# Side-chain replacements in an antibody Fv against the RQC P-site tRNA stabilizing factor

The binder covers a surface of the Bacillus subtilis RQC P-site tRNA stabilizing factor that comprises the end of a helix, several strands with their adjoining loops, and the C-terminal tail. All structures and effects on binding described here are computed predictions, presumably reasonable but not measured.

Target sequence: MRLDKFLKVSRLIKRRTLAKEVADQGRISINGNQAKASSDVKPGDELTVRFGQKLVTVQVNELKDTTKKEEAANMYTILKEEKLGE

Starting Fv: VH: EVQLVQSGAEVKKPGASVKVSCKASGYTLTYDWIHWVRQAPGQGLEWIGGIQYRYGDTIYRRKFQGRVTMTADTSTSTVYMELSSLRSEDTAVYYCARRIFNRLVYWGQGTLVTVSS VL: DVQVTQSPSSLSASVGDRVTITCRSSQSGPAEELRRSLSWYLHKPGKAPQLLIYEATIRLSGVPDRFSGSGSGTDFTLTISSLQPEDFATYYCMQALNNRATFGQGTKVEIK

Backbone model:
Amino acid sequence: MRLDKFLKVSRLIKRRTLAKEVADQGRISINGNQAKASSDVKPGDELTVRFGQKLVTVQVNELKDTTKKEEAANMYTILKEEKLGE
Amino acid sequence: EVQLVQSGAEVKKPGASVKVSCKASGYTLTYDWIHWVRQAPGQGLEWIGGIQYRYGDTIYRRKFQGRVTMTADTSTSTVYMELSSLRSEDTAVYYCARRIFNRLVYWGQGTLVTVSS
Amino acid sequence: DVQVTQSPSSLSASVGDRVTITCRSSQSGPAEELRRSLSWYLHKPGKAPQLLIYEATIRLSGVPDRFSGSGSGTDFTLTISSLQPEDFATYYCMQALNNRATFGQGTKVEIK
Repeated sequence: MRLDKFLKVSRLIKRRTLAKEVADQGRISINGNQAKASSDVKPGDELTVRFGQKLVTVQVNELKDTTKKEEAANMYTILKEEKLGE
Repeated sequence: EVQLVQSGAEVKKPGASVKVSCKASGYTLTYDWIHWVRQAPGQGLEWIGGIQYRYGDTIYRRKFQGRVTMTADTSTSTVYMELSSLRSEDTAVYYCARRIFNRLVYWGQGTLVTVSS
Repeated sequence: DVQVTQSPSSLSASVGDRVTITCRSSQSGPAEELRRSLSWYLHKPGKAPQLLIYEATIRLSGVPDRFSGSGSGTDFTLTISSLQPEDFATYYCMQALNNRATFGQGTKVEIK
């Protein structure tokens, strides 16, 4: 699944404008490598997302092409949250 | 607390090899990139290369290609940098650092390697 | 190979002075990608380097607001608006792209 589609369908990023910004500005890594909107996302992948000074790391679970909130939330598991600069 | 703890100082003769360790504590090294940077006396910081912990993918600065080997031990959360065919110019403090996107955020304490006859 | 050049190599200044350090990169590419690749570090003798500024302009949490970064194209600037005694250090810019990194040669800041 494309990264941009995963971000949209999973609702990992709640605000549409922030989701687009994160995808366009290289603020996501997949398995430690900087990703872009066209990057492939697979089950088991580890995504790190930068929100300002905060990092959120998730593991990708099952991939579904869905609009349901319950199914979207099950597409990932939050592994950790880190504050940069401590 | 995130920490990178490096092995102790080493004294080596020209032509020998040195292997410096860098152990993570306070977080899990899964897909992180760990970079190695050195500073020789009176010189600036010099990037050596990096390793992606989980898959062992490496990227080396061309200057060090053929003399440097980076490895990871997933059972101990440790990465290693080995530099062979040592010369006096390799006398330096060697740092490991965790790369987050395009910057080096968390640094080890440094390891002094002295190469002398 | 990417070259990153800092200016000046060293400077002496008094407490309270405004200090400006420049960094120029030979790397080509989209301007926004280049800006996001640029970071600034502080290094004191006997200590590990410390990240100050990333993506050319963003202060790391906990870095005093007297430190600021800016950049245009391949030219970048670190400014210390009012130098403090604890700011004696060597400063480095670093550009990181494609899992590679290049440091500038460093700028030693000495307090009179």

Each design is made from, and compared with, the working design, meaning the best so far. Binder residues are marked VH or VL, and numbering is sequential along each chain.

## VH T30→R

VH T30 lies in CDR-H1, and its contacts are unknown because the starting Fv cannot be placed reliably on the target. The predicted effect of arginine is positive, and this becomes the working design. VH R30 rests against target E46, a strand residue, and forms a salt bridge that probably helps settle the binder in place.

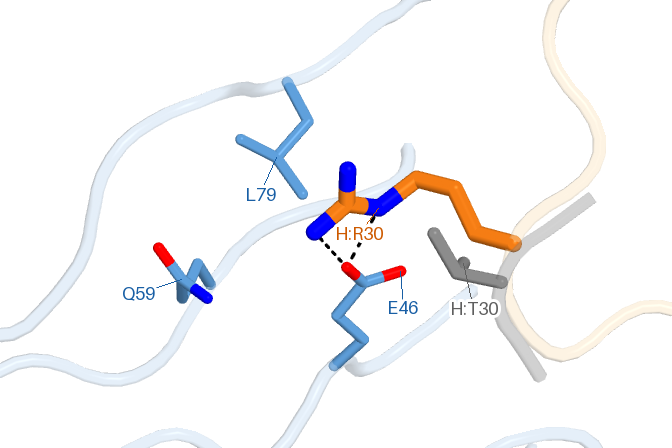
VH T30→R with target E46, Q59 and L79; in close-ups the old side chain is gray, the new one orange and target residues blue. In every panel, a dashed line is a polar contact in that particular model; only those that persist from model to model count as bonds in the text.

## VH W33→H

In CDR-H1, VH W33 hydrogen-bonds to target N33 and the backbone of target G32. Histidine is predicted to be harmless but brings no advantage, so tryptophan stays. The smaller ring keeps only the bond to G32, suggesting that the bond to N33 is dispensable, although contacts also shift elsewhere.

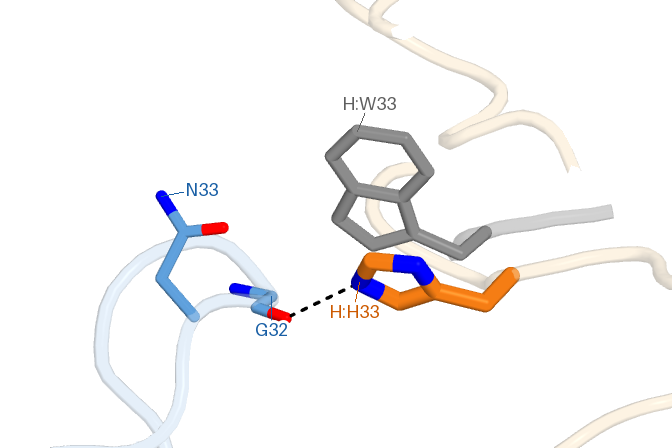
VH W33→H with target G32 and N33.

## VL R36→Y

VL R36, in CDR-L1, lies against target Q25 and hydrogen-bonds to the backbone of target D24 and Q25 at the helix end. With tyrosine the modelled interface deteriorates, and arginine is retained. The variant has no dependable pose. A helix end exposes carbonyl oxygens, which plausibly suit a cationic hydrogen-bond donor better than a neutral phenol.

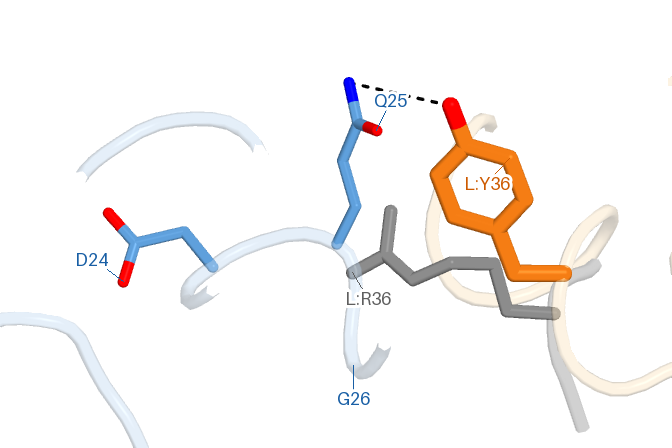
VL R36→Y with target D24, Q25 and G26.

## VL E55→Y

VL E55 of CDR-L2 forms a salt bridge with target R50. The tyrosine design underperforms in silico and is set aside. Its placement is uncertain, possibly because tyrosine adds bulk while removing the charge that complements R50.

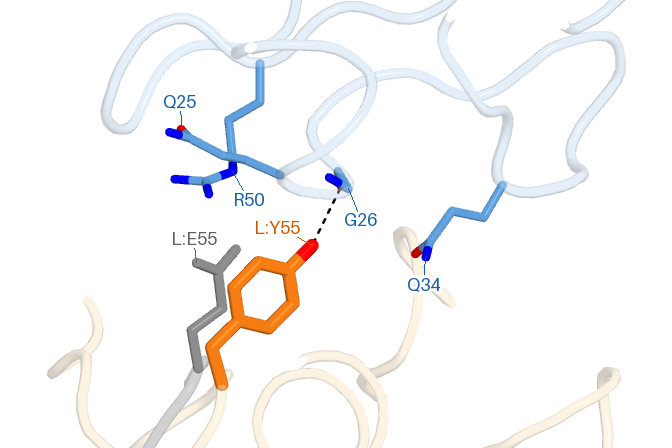
VL E55→Y with target Q25, G26, Q34 and R50.

## VH I100→M

In CDR-H3, VH I100 nestles against target L55 and L84. Methionine gives a predicted loss and is not adopted. No reliable contacts can be assigned to it. Both residues are hydrophobic, so these leucines may prefer the branched, less flexible shape of isoleucine.

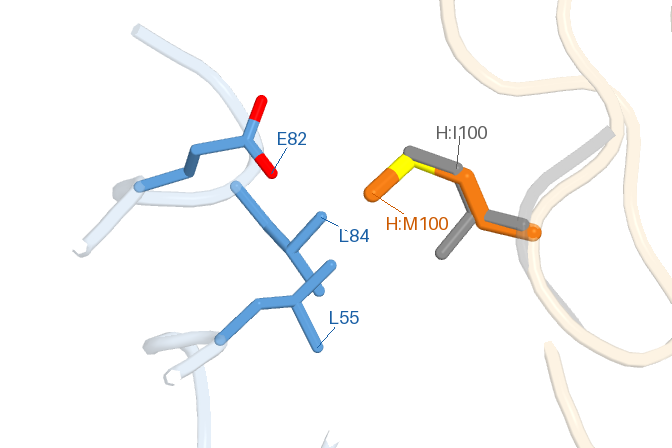
VH I100→M with target L55, E82 and L84.

## VL R36→K

Lysine keeps the charge of VL R36, the residue that bonds to the backbone of target D24 and Q25. The replacement is predicted to be harmful, and arginine stays. As with tyrosine, the pose becomes uncertain. Charge alone therefore seems insufficient, and the broad guanidinium group may be needed to span neighboring carbonyls.

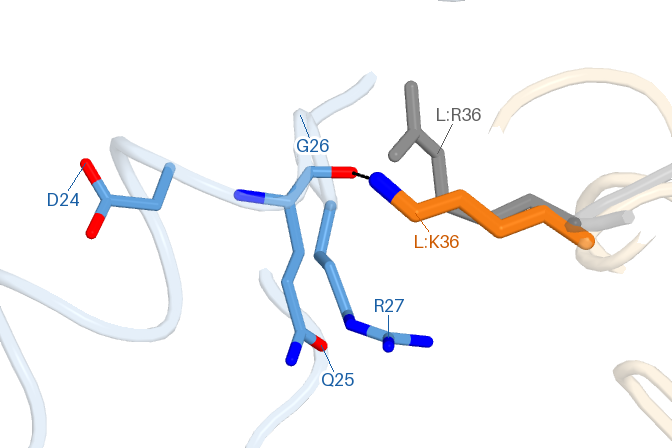
VL R36→K with target D24, Q25, G26 and R27.

## VH Y31→N + VH Y55→R

VH Y31 in CDR-H1 leans on target N31 and E46, while VH Y55 in CDR-H2 has no persistent contact. The modelled interface improves, and both replacements enter the working design.

VH N31 still touches target N31 and now hydrogen-bonds to target E46, whereas VH R55 only grazes target N31. Elsewhere, the VH T28 backbone bonds to target K80, VH R99 bonds to the target G32 backbone, and VH F101 meets target R50. A smaller residue at VH 31 may let the loops seat more closely, but neither replacement is tested alone, so neither can be credited.

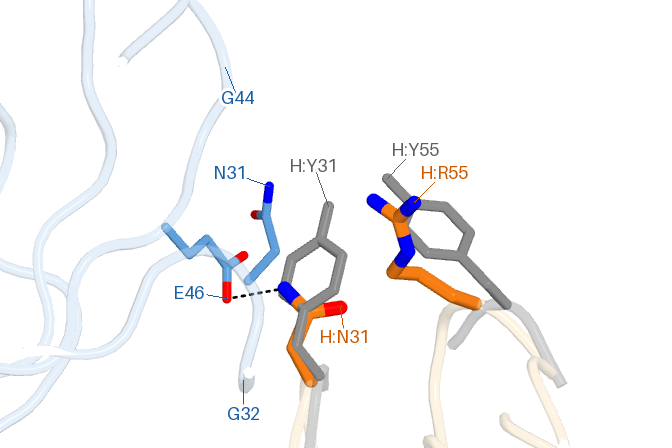
VH Y31→N + VH Y55→R with target N31, G32, G44 and E46.

## VH R103→F

VH R103, in CDR-H3, sits close to target R50, which is also positively charged. Phenylalanine produces a large predicted gain and is carried forward. The ring has no consistent target contact in this model, but VH Y106 now reaches target G85, VL Y54 meets target L84, and the VL S61 backbone bonds to target Q53. Relief of charge repulsion is the likely cause, allowing surrounding residues to close onto the target.

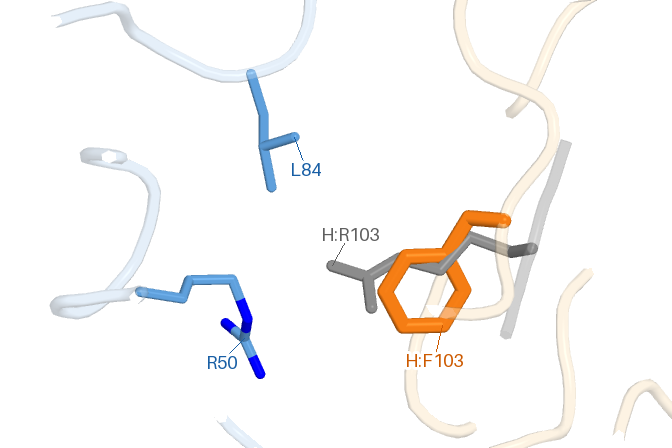
VH R103→F with target R50 and L84.

## VH Q52→L

VH Q52 of CDR-H2 hydrogen-bonds to the backbone of target N31. The leucine variant outperforms the working design in silico and succeeds it. Leucine merely brushes target N31, G32 and N33. VH R30 gains contact with target L79 and VH F101 with target G26, while VH R54 loses its salt bridge to target E46. These mixed changes do not clearly explain the gain.

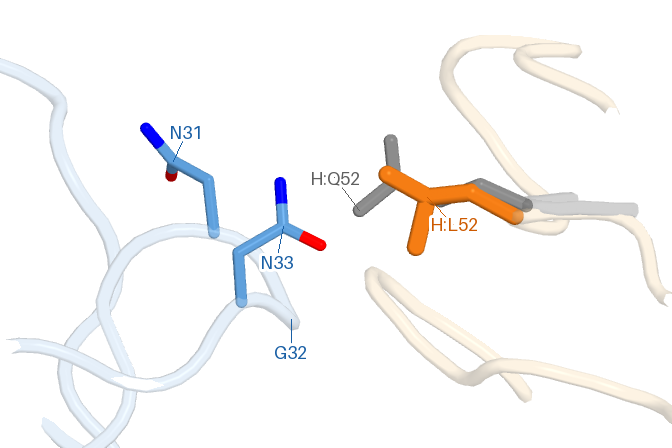
VH Q52→L with target N31, G32 and N33.

## VH N102→G

In CDR-H3, VH N102 makes only glancing contact with target Q34. The predicted effect of glycine is neutral, and asparagine remains. Glycine has no lasting contact, VH F101 trades target G26 for L55, and VH F103 loses a contact it has by now acquired with target L84. The asparagine side chain appears to contribute little.

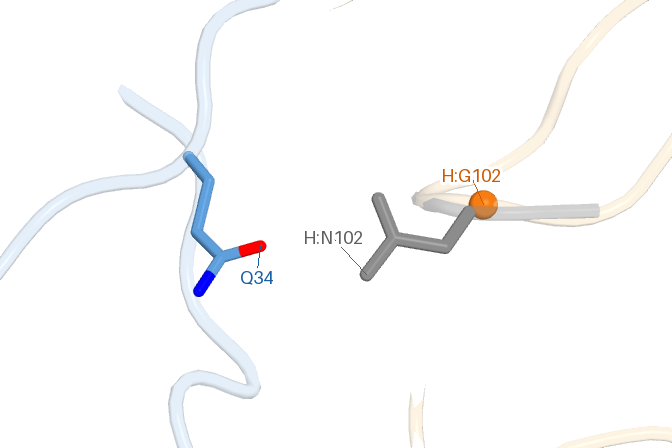
VH N102→G with target Q34.

## VL L60→T

VL L60, in CDR-L2, lies along target L84 and G85 in the tail. Threonine performs comparably in silico and is not taken up. It only skims G85, and some contacts elsewhere disappear. New ones may compensate, including a hydrogen bond from VL S61 to target E86 and the restored salt bridge between VH R54 and target E46.

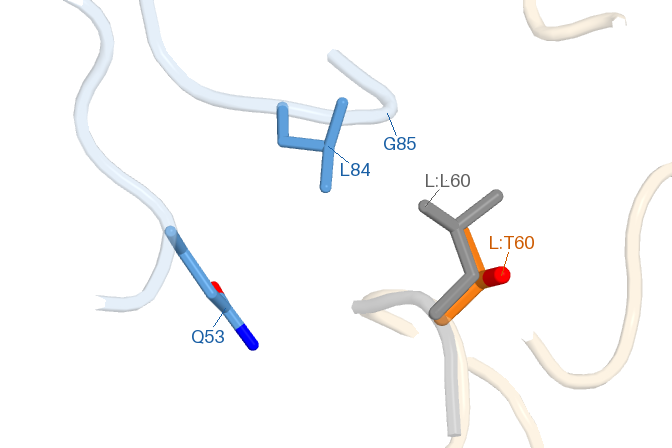
VL L60→T with target Q53, L84 and G85.

## VH N31→Q

VH N31 touches target N31 and hydrogen-bonds to target E46. Lengthening it to glutamine yields neither a predicted gain nor a loss, so the working design stands. Glutamine touches both residues without the hydrogen bond, while VH R54 again pairs with E46. That hydrogen bond thus seems replaceable.

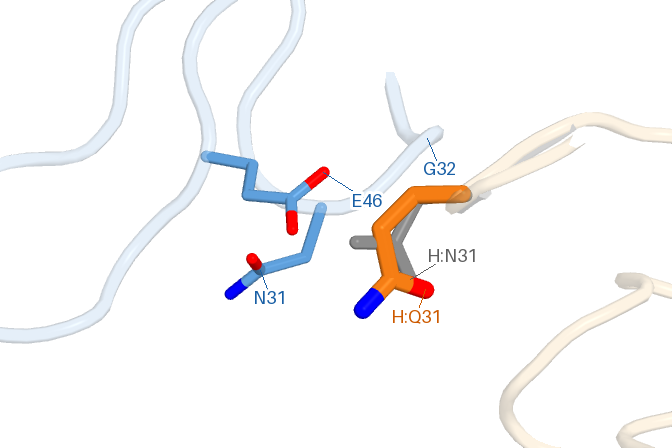
VH N31→Q with target N31, G32 and E46.

## VH Y106→D

VH Y106 of CDR-H3 rests on target G85 and E86 and hydrogen-bonds to their backbone. Aspartate is predicted to be harmless, though no better, and tyrosine is kept. The new residue makes no stable contact, but among other shifts VH Y27 bonds to target E82 and VH V105 meets target L84. The tail can apparently be held in more than one way.

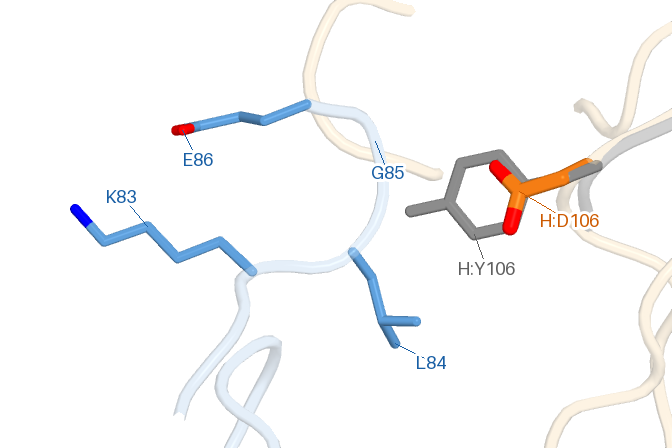
VH Y106→D with target K83, L84, G85 and E86.

## VL S61→Y

VL S61, in CDR-L2, bonds through its backbone to target Q53. With tyrosine the modelled interface is about as good, and serine stays. The ring lies against target E86, while the backbone bonds from this position and VL R59 to Q53 are lost, in what looks like an even exchange.

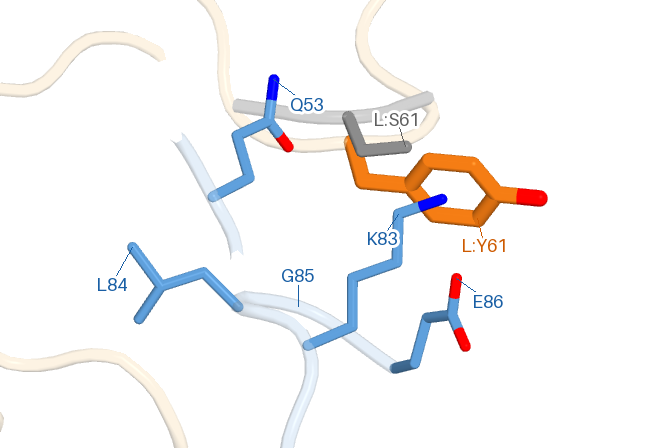
VL S61→Y with target Q53, K83, L84, G85 and E86.

## VH F101→Q + VL S61→Y

VH F101 of CDR-H3 sits among target G26, R27, I28, T48 and R50, and the VL S61 backbone bonds to target Q53. The predicted effect of the pair is strongly negative, and neither is kept. The binder can no longer be positioned with confidence. Because VL S61→Y alone is neutral, VH F101→Q is the probable cause: a flexible polar amide would substitute poorly for a flat ring fitted against isoleucine, threonine and arginine side chains.

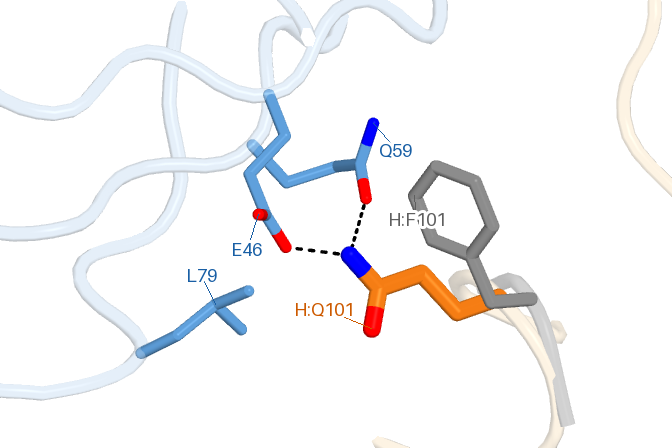
VH F101→Q, with the earlier binder superposed on the new pose and target E46, Q59 and L79 drawn.

## VH N31→S

Serine shortens VH N31, the neighbor of target N31 and hydrogen-bond partner of target E46. The variant ties with the working design in silico and does not displace it. Serine preserves both interactions. Together with the glutamine result, this suggests that several modestly sized polar residues fit here.

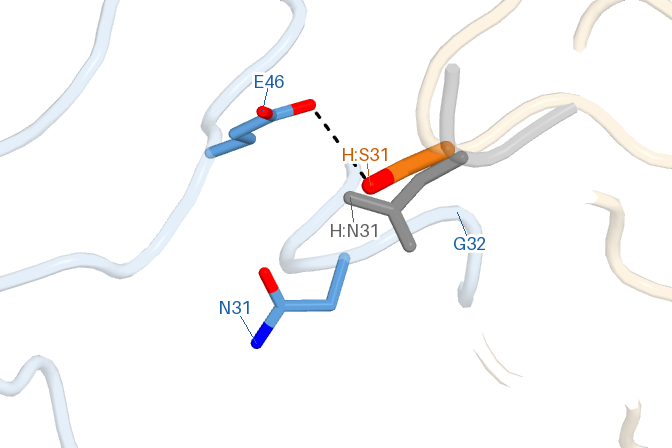
VH N31→S with target N31, G32 and E46.

## VH R30→N

VH R30 stretches across target E46 and L79 and forms a salt bridge with E46. Asparagine brings a predicted loss, so arginine remains. VH N30 still touches and hydrogen-bonds to E46, but it has no charge and no longer reaches L79. Arginine's advantage over both threonine and asparagine plausibly comes from its charge and length.

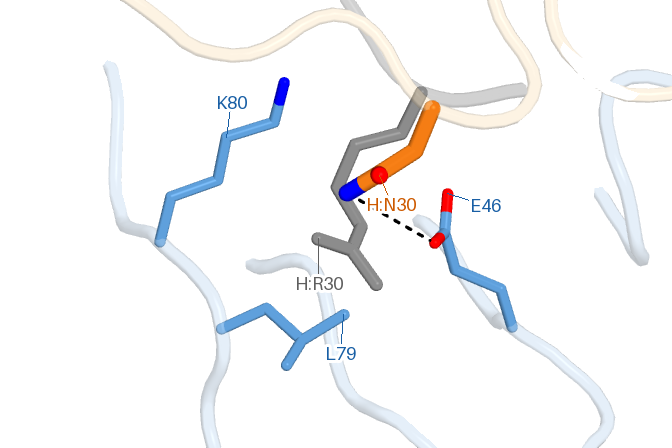
VH R30→N with target E46, L79 and K80.

## Final design

The best design overall is VH T30→R + VH Y31→N + VH Q52→L + VH Y55→R + VH R103→F, with VL unchanged. It far outperforms the starting Fv in silico, and its interface is predicted with confidence.

Final Fv: VH: EVQLVQSGAEVKKPGASVKVSCKASGYTLRNDWIHWVRQAPGQGLEWIGGILYRRGDTIYRRKFQGRVTMTADTSTSTVYMELSSLRSEDTAVYYCARRIFNFLVYWGQGTLVTVSS VL: DVQVTQSPSSLSASVGDRVTITCRSSQSGPAEELRRSLSWYLHKPGKAPQLLIYEATIRLSGVPDRFSGSGSGTDFTLTISSLQPEDFATYYCMQALNNRATFGQGTKVEIK

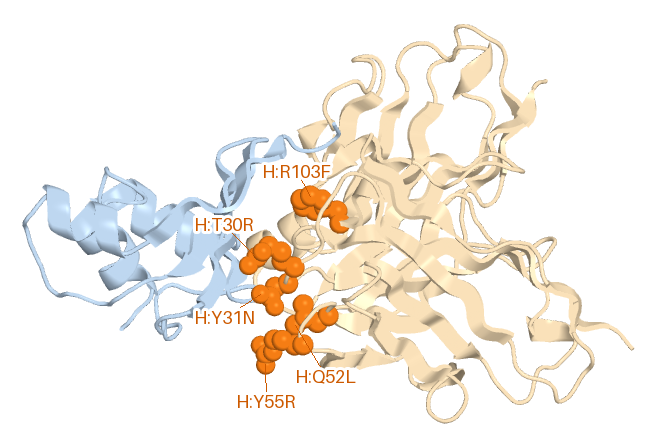
The whole final complex, with the target pale blue, the binder pale orange and side chains that differ from the start as orange spheres.

## What the target wants from a binder

The predictions favor a hydrophobic center in CDR-H3, with phenylalanine at VH 101 against the patch around target I28, T48 and R50, and isoleucine at VH 100 against target L55 and L84. Around it they favor specific charged partners: arginine at VH 30 for target E46, glutamate at VL 55 for target R27 and R50, and arginine at VL 36 for the backbone at the helix end.

They disfavor arginine at VH 103, near target R50, where uncharged phenylalanine gives the largest predicted gain. Seemingly conservative replacements are also best avoided at the anchors, namely lysine at VL 36 and methionine at VH 100.

Leucine is preferred to glutamine at VH 52 for unclear reasons. With arginine at VH 55, asparagine, glutamine and serine serve about equally at VH 31. VH 33, VH 102, VH 106, VL 60 and VL 61 tolerate the replacements tried, so the predictions leave the most freedom there, even where the original residue contacts the target closely.